# Nanobody variants against a helical face of an HPt domain

A tryptophan, flanked by a phenylalanine and an aspartate, marks a helical face of the target, an HPt domain-containing protein from unclassified Desulfobacteraceae. The binder is a nanobody, numbered sequentially along its chain rather than by an antibody scheme. All structures and binding changes here are computational predictions, not observations.

Target sequence: MNLRKLSKNLGLEEEEYLELFELFVESSMEDLNKLWFAIDIASTEKVARIAHSLKGASLNLGLNEFEEIAKAIAKTARNGQLEKTAQLAKTLQEKLDNAVGC

Starting nanobody: QVQLVESGGGLVQAGGSLRLSCAASGSTFSKLRLGWYRQAPGKQREVVATSWYTYPLEYADSVKGRFTISRDNDKNTVDLQMNNLKPEDTADYYCRAQDFSSSSGDADYWGQGTQVTVSS

Here is the predicted structure of the unmutated complex.
């Protein structure tokens, strides 16, 4: 993650960007909790809705990698590929965990 | 490397209450996504309730307001309090733990199950 570039693109100090990023990670982990439940009940509509929210939040912070994973989650869910959707959700979660320094 | 043992199942009258408990051993308990699932005779297993970290608890629509999942990190247990039980709740109930901290894949653990029978 290039903190200096990301913060500059939003017109923020690095510390201000980090605060938004931490809120993004917390919100995204809550969305992942809902996403896993939506996968458990096989609701492709709920999966796609949650993935769309994750994609938008990622885009707002310039986080291209997170955005692309969220986009793929929505696509695979709409195609009925929930096993692949779960693999992508796990990847997103691992990247969020690493980003928090866990 | 997580082991799960359910208890608390039994026979109960409709309208009654029952509390299921799942004891977990192994892995870091507080990081596990924990859940209760059920399978009625002739039906597919379905999610009942899940608990993960401090995130909002999730429930199947059919049990909302009647069932409460809770976890005790000191005892390494996850419980399911079932109130206002209905014959439709009759099923084998399974505890599940998912460990997403594994770098090599899903660590997905299931208990042996405990039977709940709700008589009318």
């Amino acid at each position: 993650m290039n903190l200096r570039k990301l913060s500059k693109n939003l017109g923020l100090e690095e510390e201000e960007y980090l605060e938004l990023f931490e809120l993004f990670v917390e919100s995204s982990m809550e969305d992942l909790n809902k996403l896993w439940f939506a996968i458990d009940i096989a609701s492709t509509e709920k999966v796609a809705r949650i993935a769309h929210s994750l994609k938008g939040a990622s885009l707002n912070l310039g986080l291209n990698e997170f955005e692309e994973i969220a986009k793929a989650i929505a696509k695979t869910a709409r195609n009925g590929q929930l096993e692949k959707t779960a693999q992508l959700a796990k990847t997103l979660q691992e990247k969020l965990d690493n980003a928090v320094g866990c | 490397q997580v082991q799960l043992v359910e208890s608390g199942g039994g026979l109960v009258q409709a309208g009654g209450s029952l509390r299921l408990s799942c004891a977990a051993s192994g892995s870091t308990f507080s990081k596990l996504r924990l859940g209760w699932y059920r399978q009625a005779p002739g039906k597919q297993r379905e999610v009942v309730a899940t608990s993960w970290y401090t995130y909002p608890l999730e429930y199947a629509d059919s049990v909302k307001g009647r069932f409460t999942i809770s976890r005790d990190n000191d005892k390494n247990t996850v419980d399911l309090q079932m109130n206002n039980l209905k014959p439709e709740d009759t099923a084998d109930y399974y505890c599940r733990a998912q460990d997403f901290s594994s770098s090599s894949g899903d660590a997905d653990y299931w208990g042996q199950g405990t039977q709940v029978t709700v008589s009318s």

The tryptophan is target W36, and its neighbours are F37 and D40. The binder approaches them with its three CDR loops and part of its framework. Each variant is built on, and compared with, the best design so far.

1. W52Y and Y55R change two CDR2 aromatics. Binder W52 packs against target L32, N33, W36 and Q93, and Y55 against target M29, E30 and N33. The variant ranks far lower. It has no reliable pose, so lost packing is only a possible explanation.

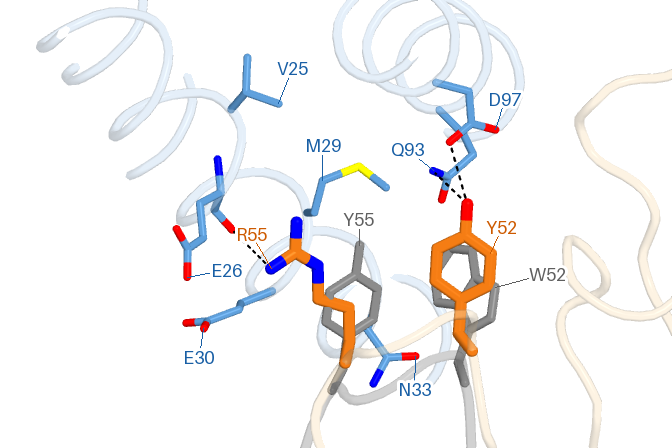
W52Y and Y55R near target M29, E30, N33 and Q93, with old side chains gray, new ones orange and target residues blue. Only one of the repeated predictions is pictured each time, with dashes for its possible hydrogen bonds; the text counts only contacts that most of the models share.

2. E58F replaces a CDR2 glutamate lying against target F37, and R96N replaces a CDR3 arginine salt-bridged to target D40. The modelled interaction gets much weaker. No dependable pose emerges; losing the charge pair is a plausible cause, but the edits cannot be separated.

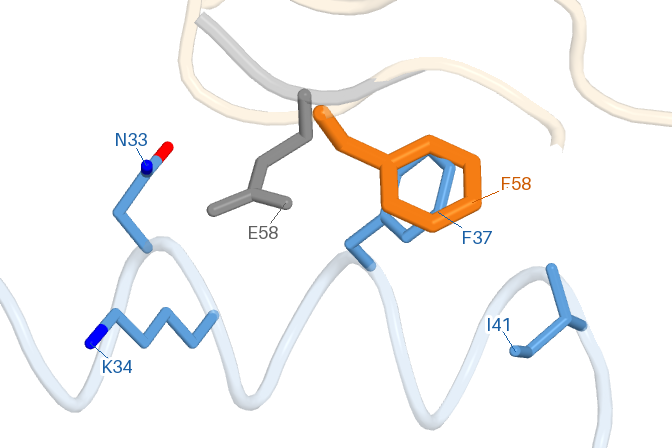
E58F near target K34, F37 and I41, with the variant laid onto the earlier design's pose.

3. W52S and Y55D put small polar residues in place of the rings covering target M29 through W36. The pair is predicted to be damaging. The pose is uncertain, though both edits remove packing surface and the aspartate may be repelled by target E30.

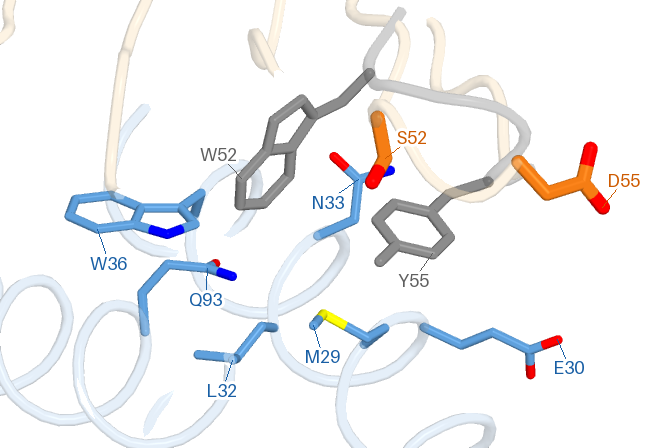
W52S and Y55D near target M29, E30, N33 and W36.

4. R33H alters the CDR1 arginine that rests on target W36 and salt-bridges target D40, while G105R alters a CDR3 glycine grazing target K90. A much weaker binder is expected. The model settles on no pose, but histidine is shorter and mostly neutral, and the added arginine could repel target K90.

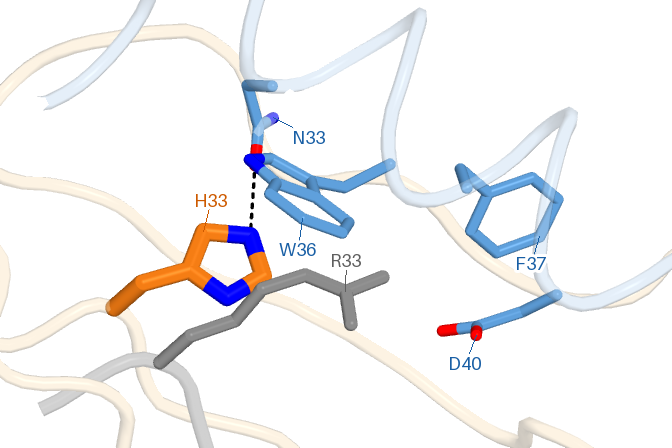
R33H near target W36, F37 and D40.

5. P56S and L57P shift a proline one place along CDR2. Binder P56 makes a backbone hydrogen bond to target N33, and L57 has no stable target contact. The variant ranks far higher, and both edits are carried forward. S56 keeps that bond and P57 makes no stable contact, so these contacts do not explain the gain. A better loop shape is one possibility.

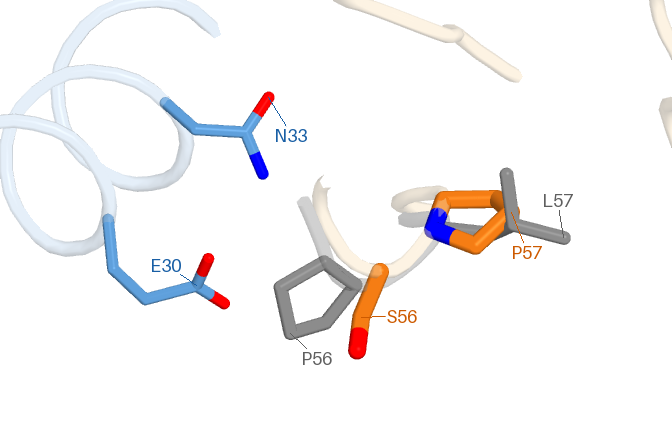
P56S and L57P near target E30 and N33.

6. W52L shrinks the tryptophan, which now touches target M29 as well as L32, N33, W36 and Q93. The modelled interaction gets weaker. Leucine reaches only target L32 and N33, and binder Y55 loses its packing on that asparagine. New hydrogen bonds from binder R33 and T50 to target N33 apparently do not repay the lost packing in this setting.

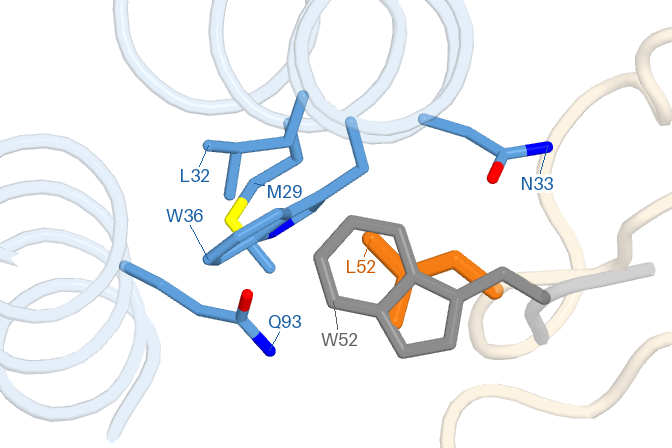
W52L among target M29, L32, N33, W36 and Q93.

7. T50E changes a CDR2 threonine lying against target F37, and G105S changes the glycine near target K90. Together they are predicted to be very damaging. E50 still touches target F37 but brings negative charge close to target D40, the likeliest cause, while S105 remains peripheral. Binder Y37 also loses its packing on target D40, and W52 on target M29.

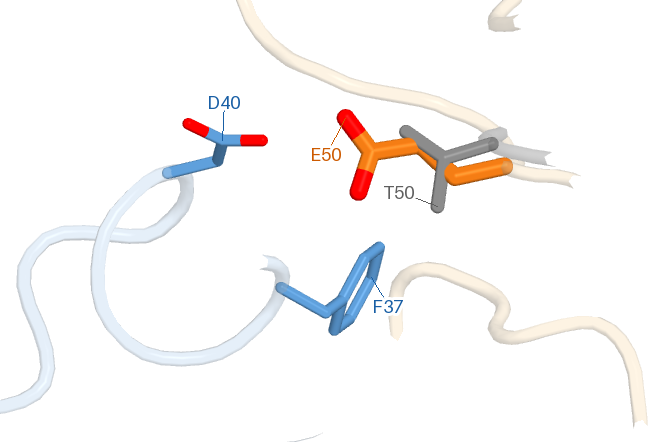
T50E beside target F37 and D40.

8. Y55L replaces the tyrosine against target M29, E30 and N33. The edit is predicted to be tolerated, with no clear gain, and is not kept. Leucine touches the same residues, suggesting that neither the ring nor its hydroxyl is required.

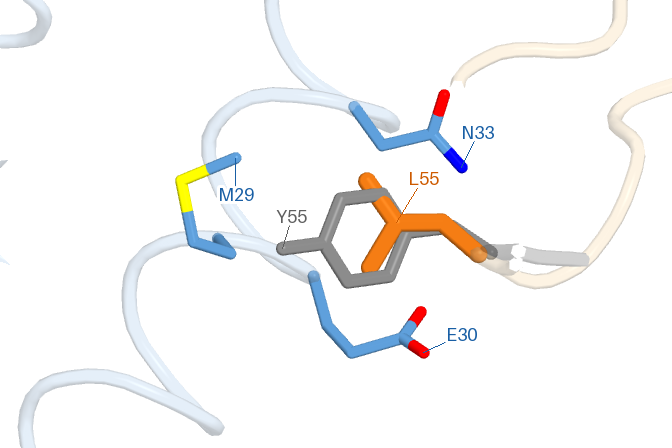
Y55L beside target M29, E30 and N33.

9. Y53W enlarges a CDR2 residue that just brushes target M29, and F100L trims a CDR3 ring lying against target W36 and Q93. The variant ranks lower. W53 finds no stable contact, L100 keeps only target W36, and binder W52 loses target M29. Thinner packing probably accounts for the decline.

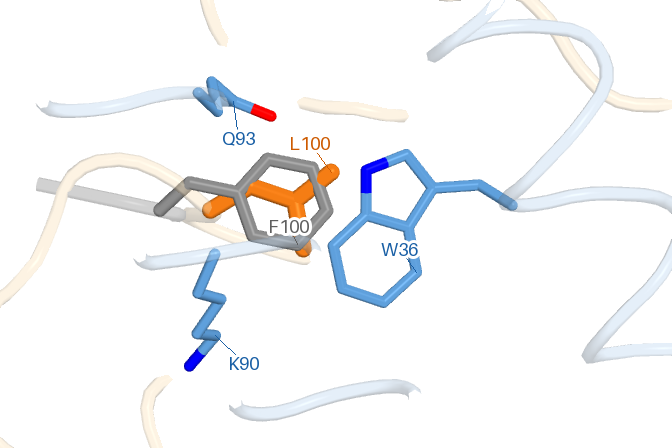
F100L near target W36, K90 and Q93.

10. R33K swaps the arginine on target W36 and D40 for lysine, and S102Y enlarges a CDR3 serine at the fringe of target K90. The modelled interaction gets much weaker. K33 hardly reaches either partner and Y102 has no stable contact, although binder E58 gains packing on target K34. Charge alone may not replace arginine's flat guanidinium group, which can both lie against a ring and pair with a carboxylate.

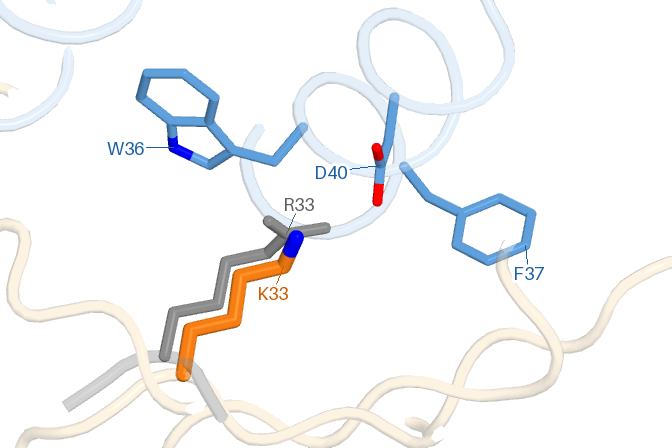
R33K near target W36, F37 and D40.

11. R33S shortens the same arginine, and T50M lengthens the threonine against target F37. This variant is expected to be a far weaker binder. It lacks a trustworthy pose, but serine cannot form the salt bridge, and methionine may crowd the interface.

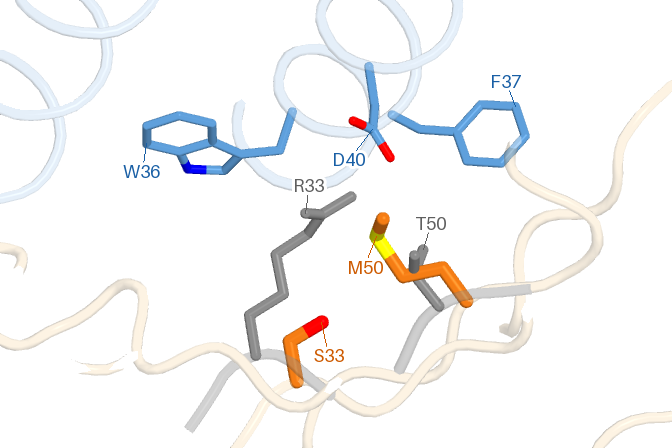
T50M and R33S near target W36, F37 and D40.

12. E58Q removes the charge from the glutamate against target F37. The edit is predicted to be advantageous and is carried forward. Q58 packs against both target K34 and F37, and binder S56 gains backbone and side-chain hydrogen bonds to target E30. A neutral amide may let the loop settle closer to this largely acidic face.

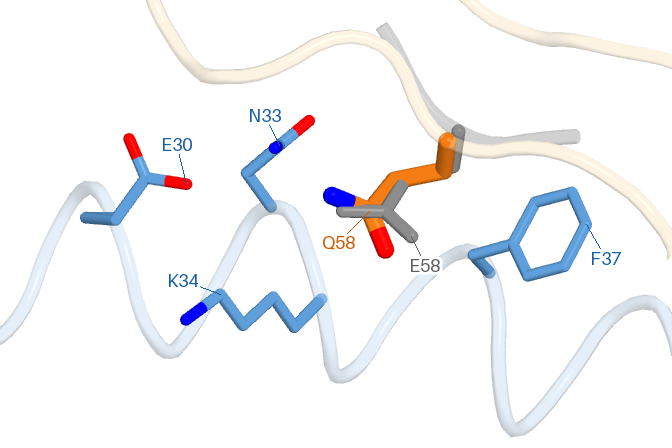
E58Q near target E30, N33, K34 and F37.

13. W52L and Y55L are now combined, replacing the tryptophan that spans target M29 to Q93 and the tyrosine on target M29, E30 and N33. The modelled interaction gets stronger, and both edits are kept. L52 touches only target N33 and L55 retains the tyrosine's partners, while binder Y53 gains hydrogen bonds to target Q93 and D97 and packs against the latter. The smaller side chains may give Y53 room to reach them. Neither edit helped alone, but those variants also lacked Q58, so the benefit could depend on the pairing, the glutamine or both.

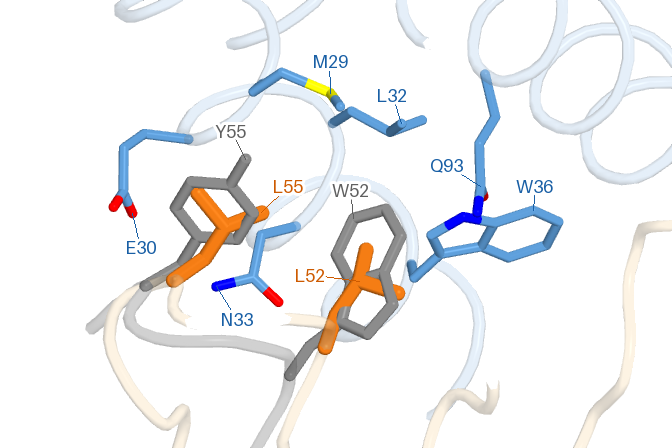
W52L and Y55L near target M29, E30, N33, W36 and Q93.

14. Y59F removes the hydroxyl from a CDR2 tyrosine that only skims target F37. The variant ranks about level and is not kept. F59 is equally marginal, so the hydroxyl seems to contribute little.

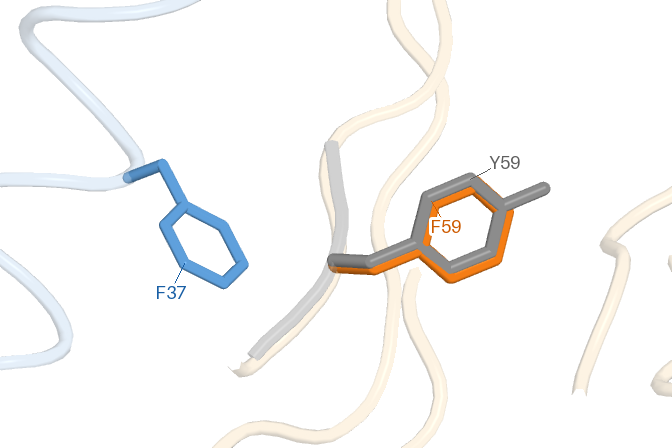
Y59F near target F37.

15. L52R puts a long, charged side chain in place of the leucine on target N33. A weaker binder is expected. R52 packs against and hydrogen-bonds to target Q93 and salt-bridges target D97, but binder Y53 loses its contacts with both. The arginine appears to displace a more useful partner.

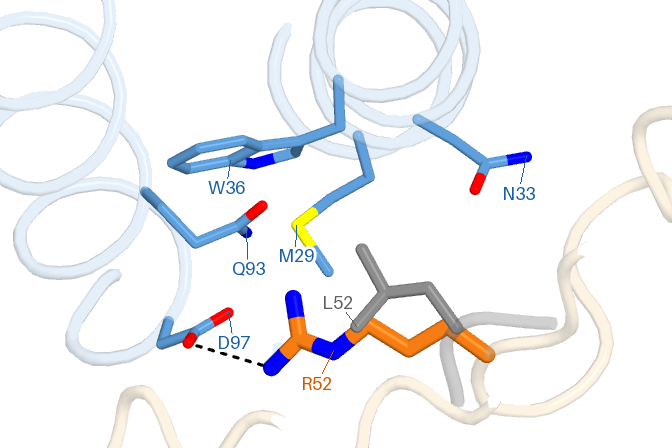
L52R near target N33, Q93 and D97.

16. R33N replaces the arginine on target W36 and D40, and S56V replaces the serine hydrogen-bonded to target E30 and N33. The variant ranks far lower. The new asparagine has no stable target contact. V56 keeps the backbone bonds but trades the hydroxyl's bond to target E30 for packing. Either polar loss could contribute.

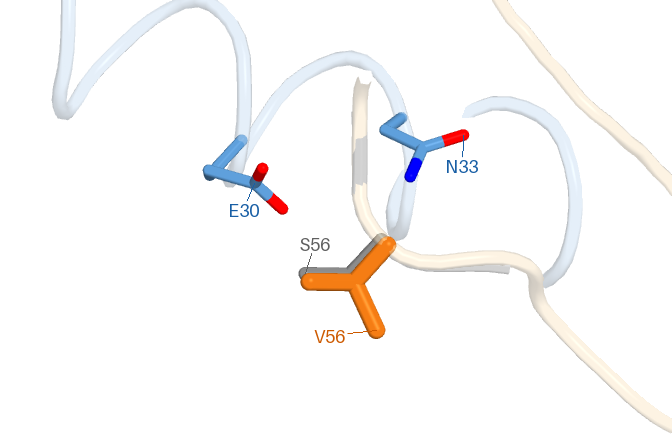
S56V beside target E30 and N33.

17. L52S and L55H make both leucines polar, the first lying on target N33 and the second on target M29, E30 and N33. The predicted damage is large. S52 hydrogen-bonds to target N33, but H55 has no stable contact and binder S56 loses its backbone bond to target E30. The loop probably needs nonpolar bulk to stay seated.

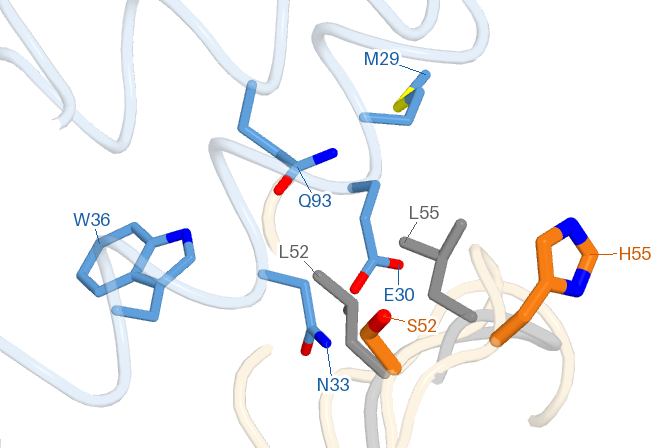
L55H and L52S near target M29, E30 and N33.

18. R33F replaces the arginine on target W36 and D40, while Y53L replaces the tyrosine that packs on target M29 and D97 and hydrogen-bonds to target Q93 and D97. The modelled interaction gets much weaker. The binder adopts a different pose, with F33 against target N33, W36 and F37, and L53 against target F37 and D40, making a backbone bond to the latter. Losing both polar anchors may leave the earlier orientation unsupported.

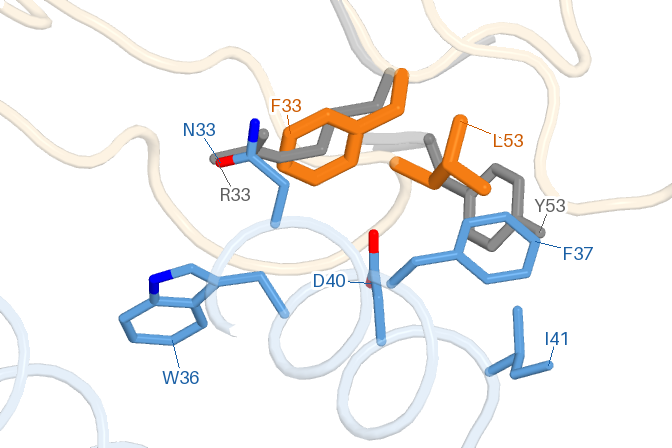
Y53L and R33F near target N33, W36, F37 and D40, with the old binder laid onto the new pose.

The best design overall is variant 13, carrying W52L, Y55L, P56S, L57P and E58Q, all in CDR2. It ranks far above the start, and its interface is predicted with confidence.

Final nanobody: QVQLVESGGGLVQAGGSLRLSCAASGSTFSKLRLGWYRQAPGKQREVVATSLYTLSPQYADSVKGRFTISRDNDKNTVDLQMNNLKPEDTADYYCRAQDFSSSSGDADYWGQGTQVTVSS

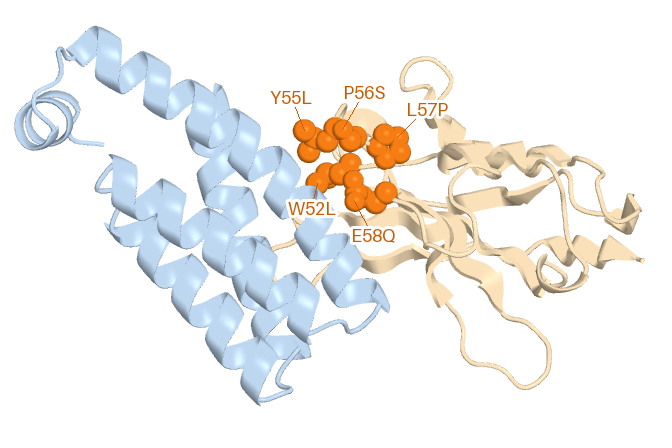
The final complex, with the target pale blue, the binder pale orange and side chains that differ from the start as orange spheres.

The predictions favor meeting target D40 with arginines at binder positions 33 and 96 and a hydrogen bond from framework Y37. Every variant lacking either arginine ranks far lower, although each carries a second edit. Binder R33 and F100 cover target W36, while V47, T50 and a neutral Q58 pack against target F37. At the edge, binder S102 and D106 engage target K90 through a backbone hydrogen bond and a salt bridge.

In CDR2, the predictions favor leucines together at 52 and 55 around target N33, a tyrosine at 53 free to reach target Q93 and D97, and serine at 56, followed by proline, to hydrogen-bond with target E30. They disfavor negative charge near target D40, small polar replacements for the nonpolar bulk at 52 and 55, and a new salt bridge that costs Y53 its partners.